# Designing an antibody Fv against an AlpA family regulator

The target, an AlpA family transcriptional regulator from the Rhizobium/Agrobacterium group: MIFNDPVGFYTAREVCRITTLSRRSLYRYLDKGRFPYPVEFSKRRKVWWIPDVHQWIRDQLGKPRR

The starting Fv: VH: QVQLQQPGAELVKPGASVKLSCKASGYTSPAYYMNWVKQRPGQGLEWIGNVLLFNGGTNYNEKFKNKATLTVDTSSSTAYMQLSSLTSDDSAFYYCVRLGSPRQSYWGQGTLVTVSA VL: EIVMTQAAPSVPVTPGESVSISCRSSKSLEKDDYGINLNWFLQRPGQSPQLLIYRISKRASGVPDRFSGSGSETAFTLRTSRVEAEDVGVYYCMQYDGPLLTFGSGTKLELK

The two are predicted to dock like this:
Amino acid sequence: MIFNDPVGFYTAREVCRITTLSRRSLYRYLDKGRFPYPVEFSKRRKVWWIPDVHQWIRDQLGKPRR
Amino acid sequence: QVQLQQPGAELVKPGASVKLSCKASGYTSPAYYMNWVKQRPGQGLEWIGNVLLFNGGTNYNEKFKNKATLTVDTSSSTAYMQLSSLTSDDSAFYYCVRLGSPRQSYWGQGTLVTVSA
Amino acid sequence: EIVMTQAAPSVPVTPGESVSISCRSSKSLEKDDYGINLNWFLQRPGQSPQLLIYRISKRASGVPDRFSGSGSETAFTLRTSRVEAEDVGVYYCMQYDGPLLTFGSGTKLELK
């Protein structure tokens, strides 16, 4: 029984897994402002707010194929 | 668009405290740091510290750890900075700033704090 | 702790000149997945600072292409070709070592 959207953070690896983006594509999208920006706890600890990632995924489902 | 709203000015007496606010609008995520920056008239920018809107976690410039206290009200997207034991050295503009976006930064208009007897 | 230094506190210019502003860090800045997080801001008189350059060389939204940035390790340069009157103000470098950050001392660009 699931009552809540997950509240928390994904790592870059987890983002790539759930979005099917390669690491290279993720950072290209970030640089172009086409993906939610991470919280940067340090240079080695960047995390993504889970609701933001899920919203991005839902937004992609409505886009034309390339 | 993201906007950061700060009150324009505060006039306070030496020895008192003041609590400055910064209300964010134009976004829904609490997953960012709000930074605070001091600028004395005619002087440069000094970073004071930041606070994560999500959980109130803070990082401080060592110079300001005994002067500033940073807090948040996550539900209203408002960050606060309390300055204690005010002296004339604390008279300055204080900006709230959201940084870390790859192509943009968002600055409040600044609050001018004047410490005067 | 990293100290960011801008050796020239001011640079006098005539409109139409090209100008360079230097910034040095006390030690080599570390890279992240994007490279070095070294940024440049312009504060025009009476205004809040605005982002000009991020990640050493990338222009922020709406910034004219006459502004460019370069550098590596400890030495960084902002250049602007054909200075215009609206380019007058104080230029700050800033390094972001998330979640911490440090501003440079500032360089004022003044009309002669």

Heavy- and light-chain residues carry the prefixes H: and L:, with numbering sequential along each chain; target residues have no prefix. Initially, the heavy chain covers a hydrophobic patch comprising Val7, Phe9, Tyr37, Val39, Phe41 and Trp49. The light chain meets helix residues Tyr27, Leu30 and Asp31, plus charged Glu40, Lys43 and Lys46.

All structures and binding effects here are model predictions, not experimental findings. Each trial is compared with the parent sequence, the best design so far.

## Trial 1

Q: Describe the change in predicted affinity with tryptophan in place of H:Ala31, serine in place of L:Asp33 and asparagine in place of L:Tyr54.

A: Predicted affinity falls, and no reliable pose emerges. In the parent, H:Ala31 rests against Trp49, L:Asp33 hydrogen-bonds to Tyr27, and framework residue L:Tyr54 grazes Asp31. Crowding or a lost hydrogen bond could be responsible.

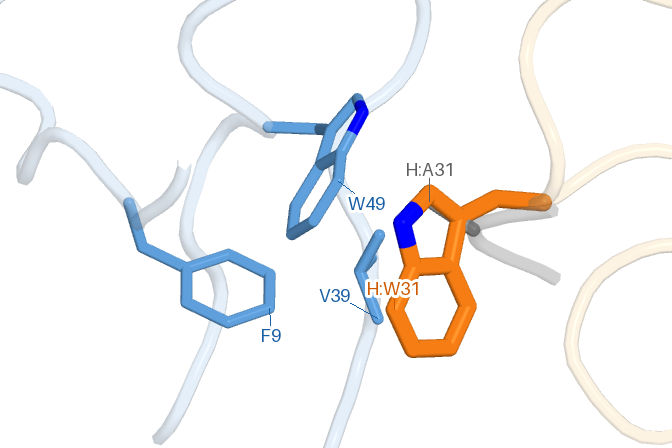
Tryptophan in place of H:Ala31 near Phe9, Val39 and Trp49, with the old side chain gray, the new orange and the target blue. These views use one predicted model apiece and draw its polar contacts as dashes; the discussion ignores those that don't recur across predictions.

## Trial 2

Q: Do valine in place of H:Gly100, aspartate in place of L:Glu30 and glutamine in place of L:Tyr34 reduce predicted binding?

A: No, they increase it, and all three are carried forward. H:Val100 still only brushes Tyr37, L:Asp30 stays against Lys43, and L:Gln34 keeps Tyr27 but gives up Leu30. L:Arg55 gains a salt bridge to Asp31, which may help, though no single mutation can be credited.

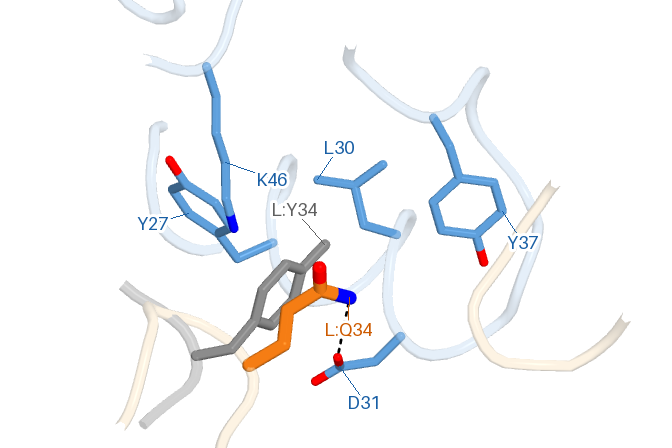
Glutamine in place of L:Tyr34, with Tyr27, Leu30 and Asp31.

## Trial 3

Q: In the model, do threonine in place of H:Tyr32, tryptophan in place of H:Tyr33 and glutamate in place of L:Asp97 tighten or loosen the complex?

A: Neither; the modelled affinity is about the same, so the parent stays. H:Trp33 extends from Val39 to Phe41 and hydrogen-bonds to the Glu40 backbone. H:Thr32 loses a marginal Val39 contact, while L:Glu97 preserves the Lys43 salt bridge.

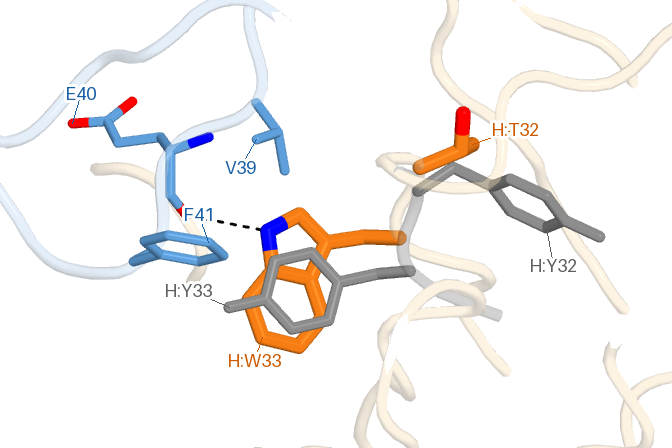
Threonine and tryptophan in place of H:Tyr32 and H:Tyr33, with Val39, Glu40 and Phe41.

## Trial 4

Q: What happens to predicted affinity when arginine is introduced in place of H:Ala31?

A: It falls sharply, leaving no credible pose. Alanine's methyl group, in CDR-H1, nestles against Phe9 and Trp49. A long, charged side chain probably cannot fit this tight hydrophobic spot.

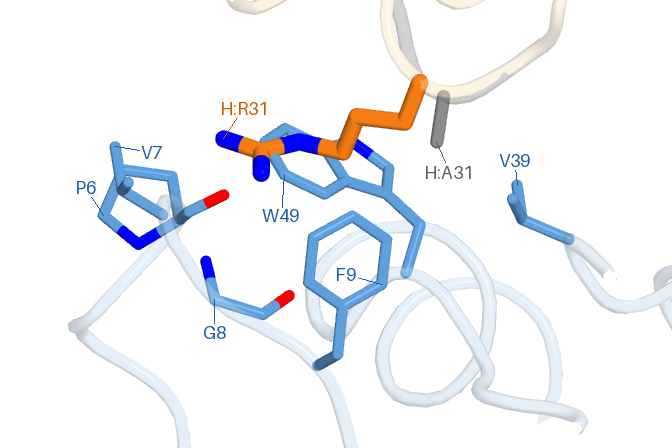
Arginine in place of H:Ala31, overlaid on the parent's pose near Phe9 and Trp49.

## Trial 5

Q: Describe the change in predicted affinity with tyrosine in place of H:Ser29, phenylalanine in place of H:Tyr32 and glycine in place of L:Pro99.

A: Predicted affinity falls. Where serine skimmed Trp49 and Asp52, H:Tyr29 contacts Pro36, Asp52, Gln55 and Trp56 and hydrogen-bonds to Asp59. H:Phe32 has no stable contact, and L:Gly99 makes a backbone hydrogen bond to Glu40. However, the pose shifts and the bridge from L:Arg55 to Asp31 breaks, perhaps outweighing these additions.

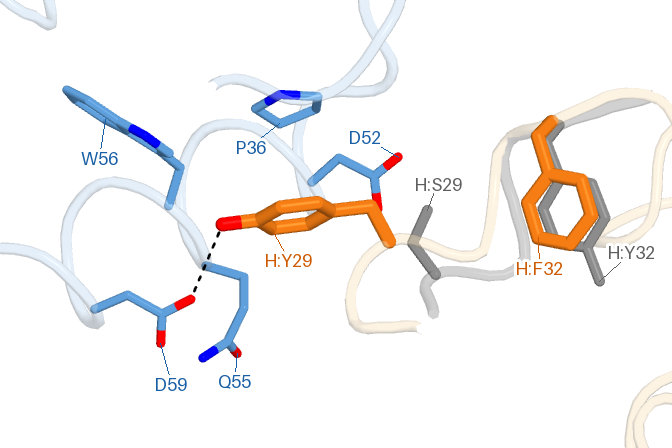
Tyrosine and phenylalanine in place of H:Ser29 and H:Tyr32 near Asp52, Trp56 and Asp59, with the parent overlaid on the new pose.

## Trial 6

Q: Do methionine in place of H:Tyr33, proline in place of L:Asp33 and aspartate in place of L:Gln34 reduce predicted binding?

A: Yes, greatly, and the model cannot place the binder confidently. The mutations remove a ring from Val39 and alter both CDR-L1 residues touching Tyr27. Proline cannot reproduce aspartate's side-chain hydrogen bond, and L:Asp34 might repel Asp31.

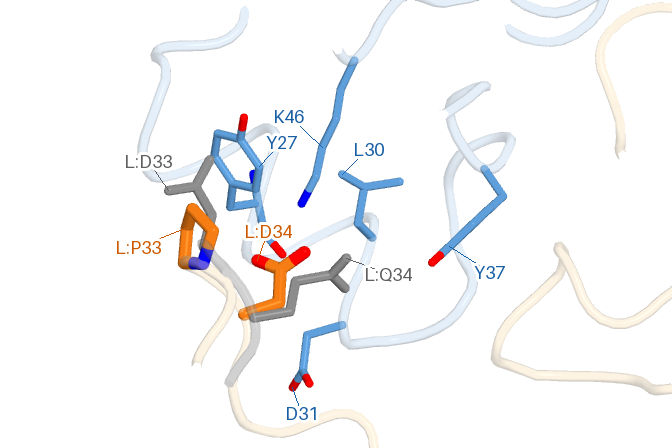
Proline and aspartate in place of L:Asp33 and L:Gln34, with Tyr27 and Asp31.

## Trial 7

Q: In the model, do phenylalanine in place of H:Ala31, serine in place of L:Asp30 and leucine in place of L:Gly98 tighten or loosen the complex?

A: They loosen it greatly, with no dependable pose. L:Asp30 had lain against Lys43, and L:Gly98 close to Glu40, Ser42 and Lys43. Either mutation could contribute, but every enlargement of H:Ala31 so far accompanies a loss, suggesting limited room.

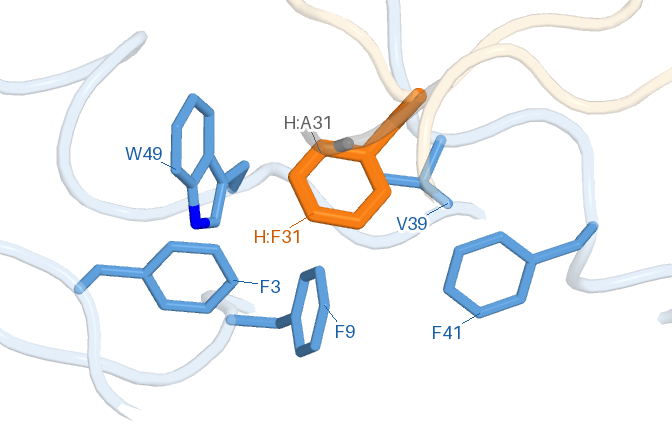
Phenylalanine in place of H:Ala31, with Phe9, Val39 and Trp49.

## Trial 8

Q: What happens to predicted affinity when glutamate is introduced in place of L:Asp32?

A: It holds roughly steady, and the parent stays. The Lys46 salt bridge disappears, and neighboring L:Asp33 releases Tyr27. Relief of repulsion from Glu40 may compensate.

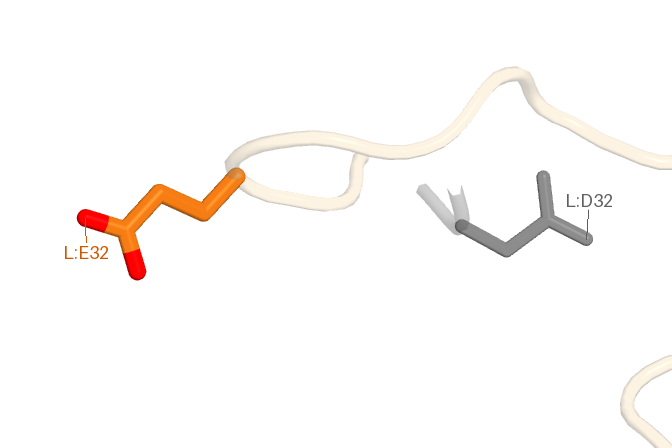
Glutamate in place of L:Asp32, with the parent overlaid on the new pose and no target residue near enough to draw.

## Trial 9

Q: Describe the change in predicted affinity with leucine in place of H:Ser29, phenylalanine in place of H:Tyr33 and asparagine in place of L:Asp97.

A: Predicted affinity falls steeply, and the pose is uncertain. Neutral asparagine cannot keep the CDR-L3 salt bridge to Lys43, leucine adds bulk near Trp49, and phenylalanine removes a hydroxyl from the ring on Val39. Their effects are not separable here.

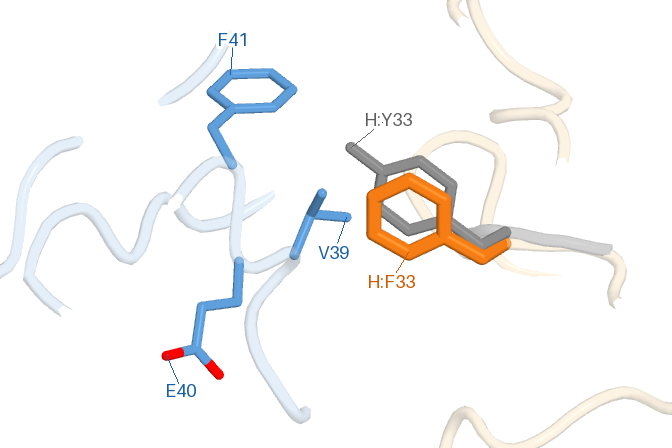
Phenylalanine in place of H:Tyr33, overlaid on the parent's pose near Val39, Glu40 and Phe41.

## Trial 10

Q: Does lysine in place of L:Tyr96 reduce predicted binding?

A: No, it increases it, and lysine joins the parent sequence. Tyrosine only grazed Glu40 and Lys43, whereas lysine forms a salt bridge with Glu40, the likely source of the gain. L:Asp33 also pairs with Lys46 and L:Tyr54 hydrogen-bonds to the Asp31 backbone, although L:Arg55 leaves Asp31.

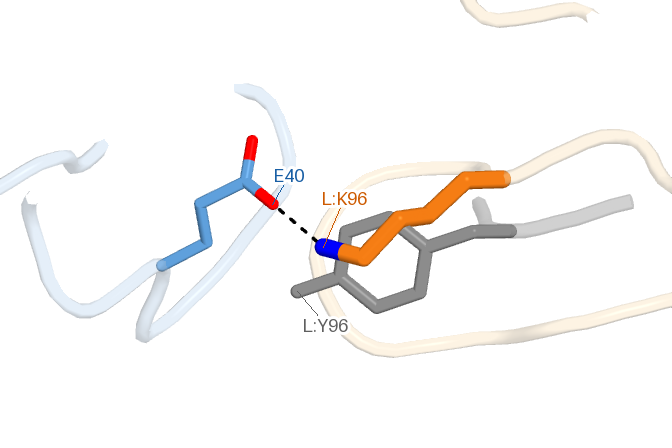
Lysine in place of L:Tyr96, with Glu40.

## Trial 11

Q: In the model, does tyrosine in place of H:Phe54 tighten or loosen the complex?

A: Neither appreciably, so the parent stays. This CDR-H2 ring loses Val7 but remains against Phe9 and Trp49, apparently tolerating the added hydroxyl.

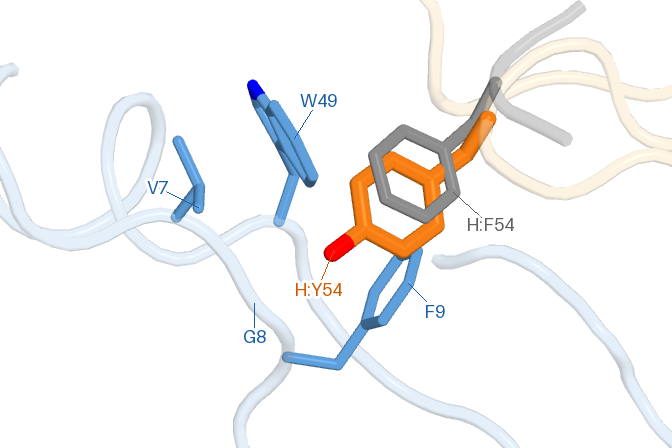
Tyrosine in place of H:Phe54, with Val7, Phe9 and Trp49.

## Trial 12

Q: What happens to predicted affinity with phenylalanine in place of both H:Tyr33 and H:Leu52, and tyrosine in place of H:Phe54?

A: It barely changes, and the parent stays. H:Phe52 adds Phe9 and Val39 to leucine's Phe41 contact, and H:Phe33 reaches Phe41. H:Tyr54 retains only Trp49 and H:Ala31 loses Phe9, so packing seems mostly redistributed.

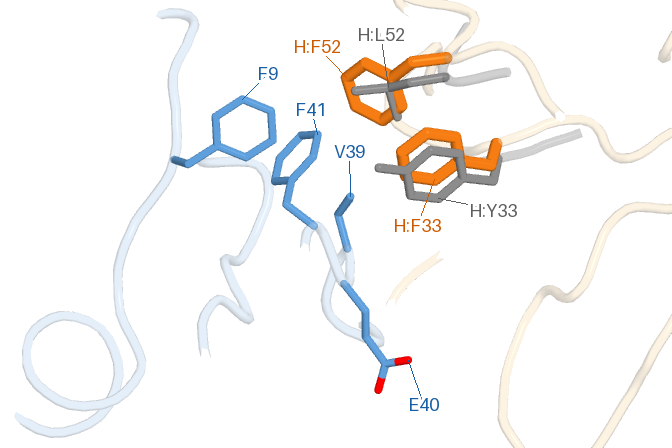
Phenylalanine in place of H:Tyr33 and H:Leu52, with Phe9, Val39 and Phe41.

## Trial 13

Q: Describe the change in predicted affinity with asparagine in place of L:Asp33, arginine in place of L:Gln34 and serine in place of L:Gly98.

A: Predicted affinity holds about level; none is kept. L:Arg34 forms salt bridges with Asp31 and Glu40, and L:Ser98 hydrogen-bonds to Glu40. L:Asn33 keeps Tyr27 but trades the Lys46 salt bridge for a hydrogen bond. That trade, with arginine's positive charge near Lys46, may offset the gains.

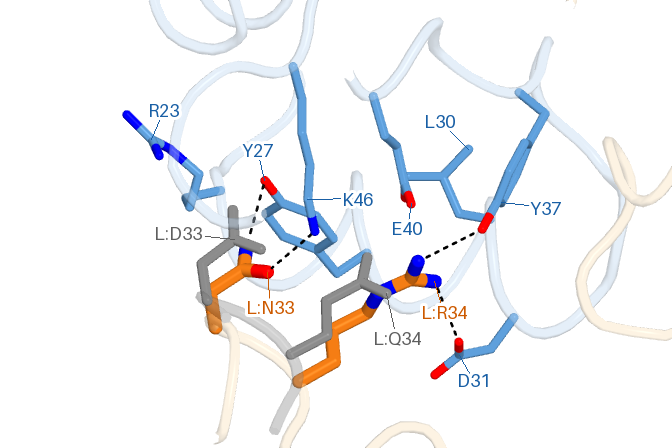
Asparagine and arginine in place of L:Asp33 and L:Gln34, with Tyr27, Asp31, Glu40 and Lys46.

## Trial 14

Q: Does phenylalanine in place of H:Tyr33 reduce predicted binding?

A: No, predicted binding holds, and the parent stays. Either ring sits against Val39, so the hydroxyl looks dispensable. This points toward the other mutations as the cause of the loss in trial 9.

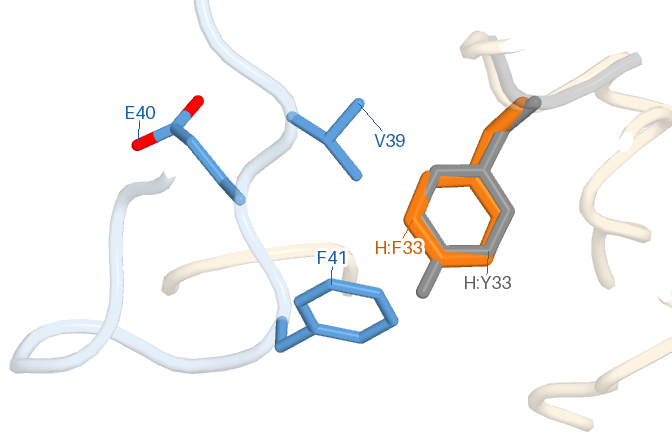
Phenylalanine in place of H:Tyr33, with Val39, Glu40 and Phe41.

## Trial 15

Q: In the model, does tyrosine in place of L:Asp32 tighten or loosen the complex?

A: Neither to any clear degree; the parent stays. Tyrosine lies against Lys43, giving up both the attraction to Lys46 and the repulsion from Glu40. As in trial 8, these may roughly cancel.

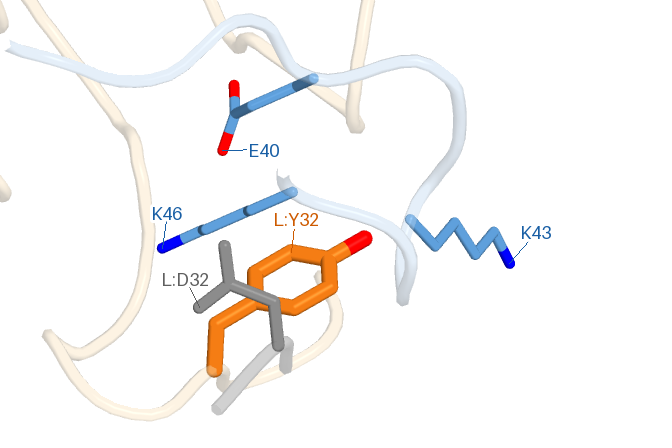
Tyrosine in place of L:Asp32, with Glu40, Lys43 and Lys46.

## Trial 16

Q: What happens to predicted affinity with phenylalanine in place of H:Leu52, tyrosine in place of H:Phe54 and aspartate in place of L:Asn37?

A: It rises, and all three are carried forward. H:Phe52 spans Phe9, Val39 and Phe41, H:Tyr54 touches only Trp49, and H:Tyr33 gains Phe41. L:Asp37 puts a negative charge near Glu40, where asparagine made no stable contact. Trial 12 had the same CDR-H2 pair without a gain, and the contacts do not clearly explain the difference.

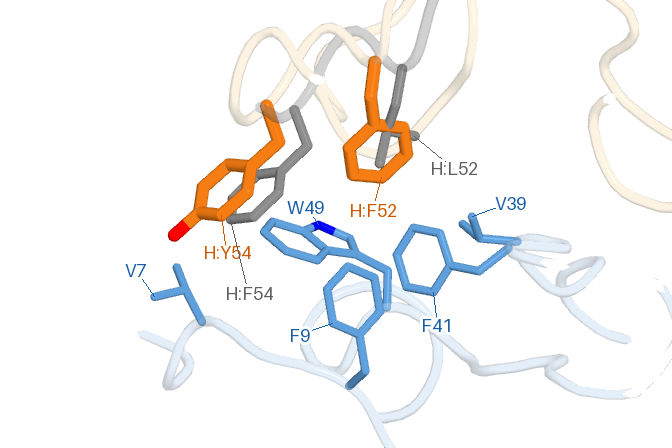
Phenylalanine and tyrosine in place of H:Leu52 and H:Phe54, with Phe9, Val39, Phe41 and Trp49.

## Trial 17

Q: Describe the change in predicted affinity with arginine in place of H:Leu53.

A: Predicted affinity is essentially unchanged, and the parent stays. Neither side chain engages the target steadily, which probably explains the tolerance. Elsewhere, H:Tyr54 regains Phe9 and L:Gln34 hydrogen-bonds to Asp31 and Lys46, without evident benefit.

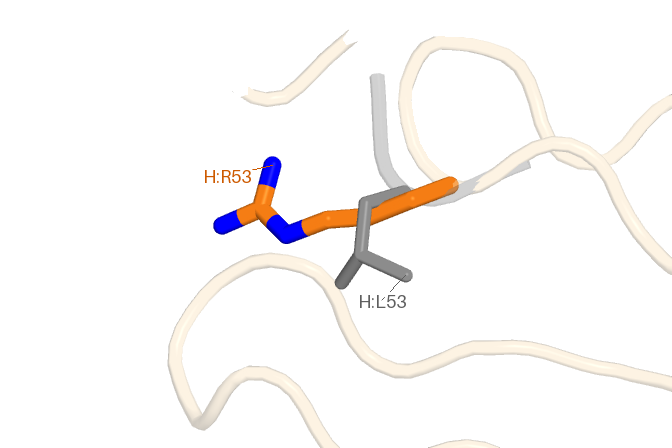
Arginine in place of H:Leu53, with no target residue near enough to draw.

## The final design

The best design combines the mutations from trials 2, 10 and 16: VH: QVQLQQPGAELVKPGASVKLSCKASGYTSPAYYMNWVKQRPGQGLEWIGNVFLYNGGTNYNEKFKNKATLTVDTSSSTAYMQLSSLTSDDSAFYYCVRLVSPRQSYWGQGTLVTVSA VL: EIVMTQAAPSVPVTPGESVSISCRSSKSLDKDDQGIDLNWFLQRPGQSPQLLIYRISKRASGVPDRFSGSGSETAFTLRTSRVEAEDVGVYYCMQKDGPLLTFGSGTKLELK

Its predicted binding is far better than the starting design's, with moderate confidence in the modelled interface.

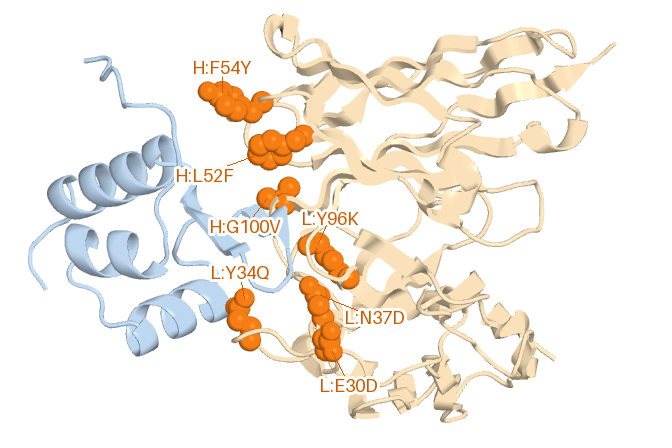
The final complex, with the target pale blue, the binder pale orange and side chains that differ from the start as orange spheres.

On the hydrophobic patch, the predictions favor small alanine at H:31 against Phe9 and Trp49, with aromatic rings at H:33, H:52 and H:54 covering Phe9, Val39, Phe41 and Trp49. The exact ring at H:33 or H:54 appears to matter little. Unmutated H:Pro102 covers Tyr37.

On the polar side, they favor lysine at L:96 opposite Glu40, the only gain traced to a single mutation. The design also keeps an acid at L:97 for Lys43, a hydrogen-bonding residue at L:33 for Tyr27, and L:Lys58 for Asp31. Positions L:32 and H:53 tolerate the changes tried.

The predictions argue against enlarging H:Ala31, especially to arginine. Bulk at H:29, proline at L:33 and a neutral L:97 also warrant caution, though each was tested only alongside other mutations.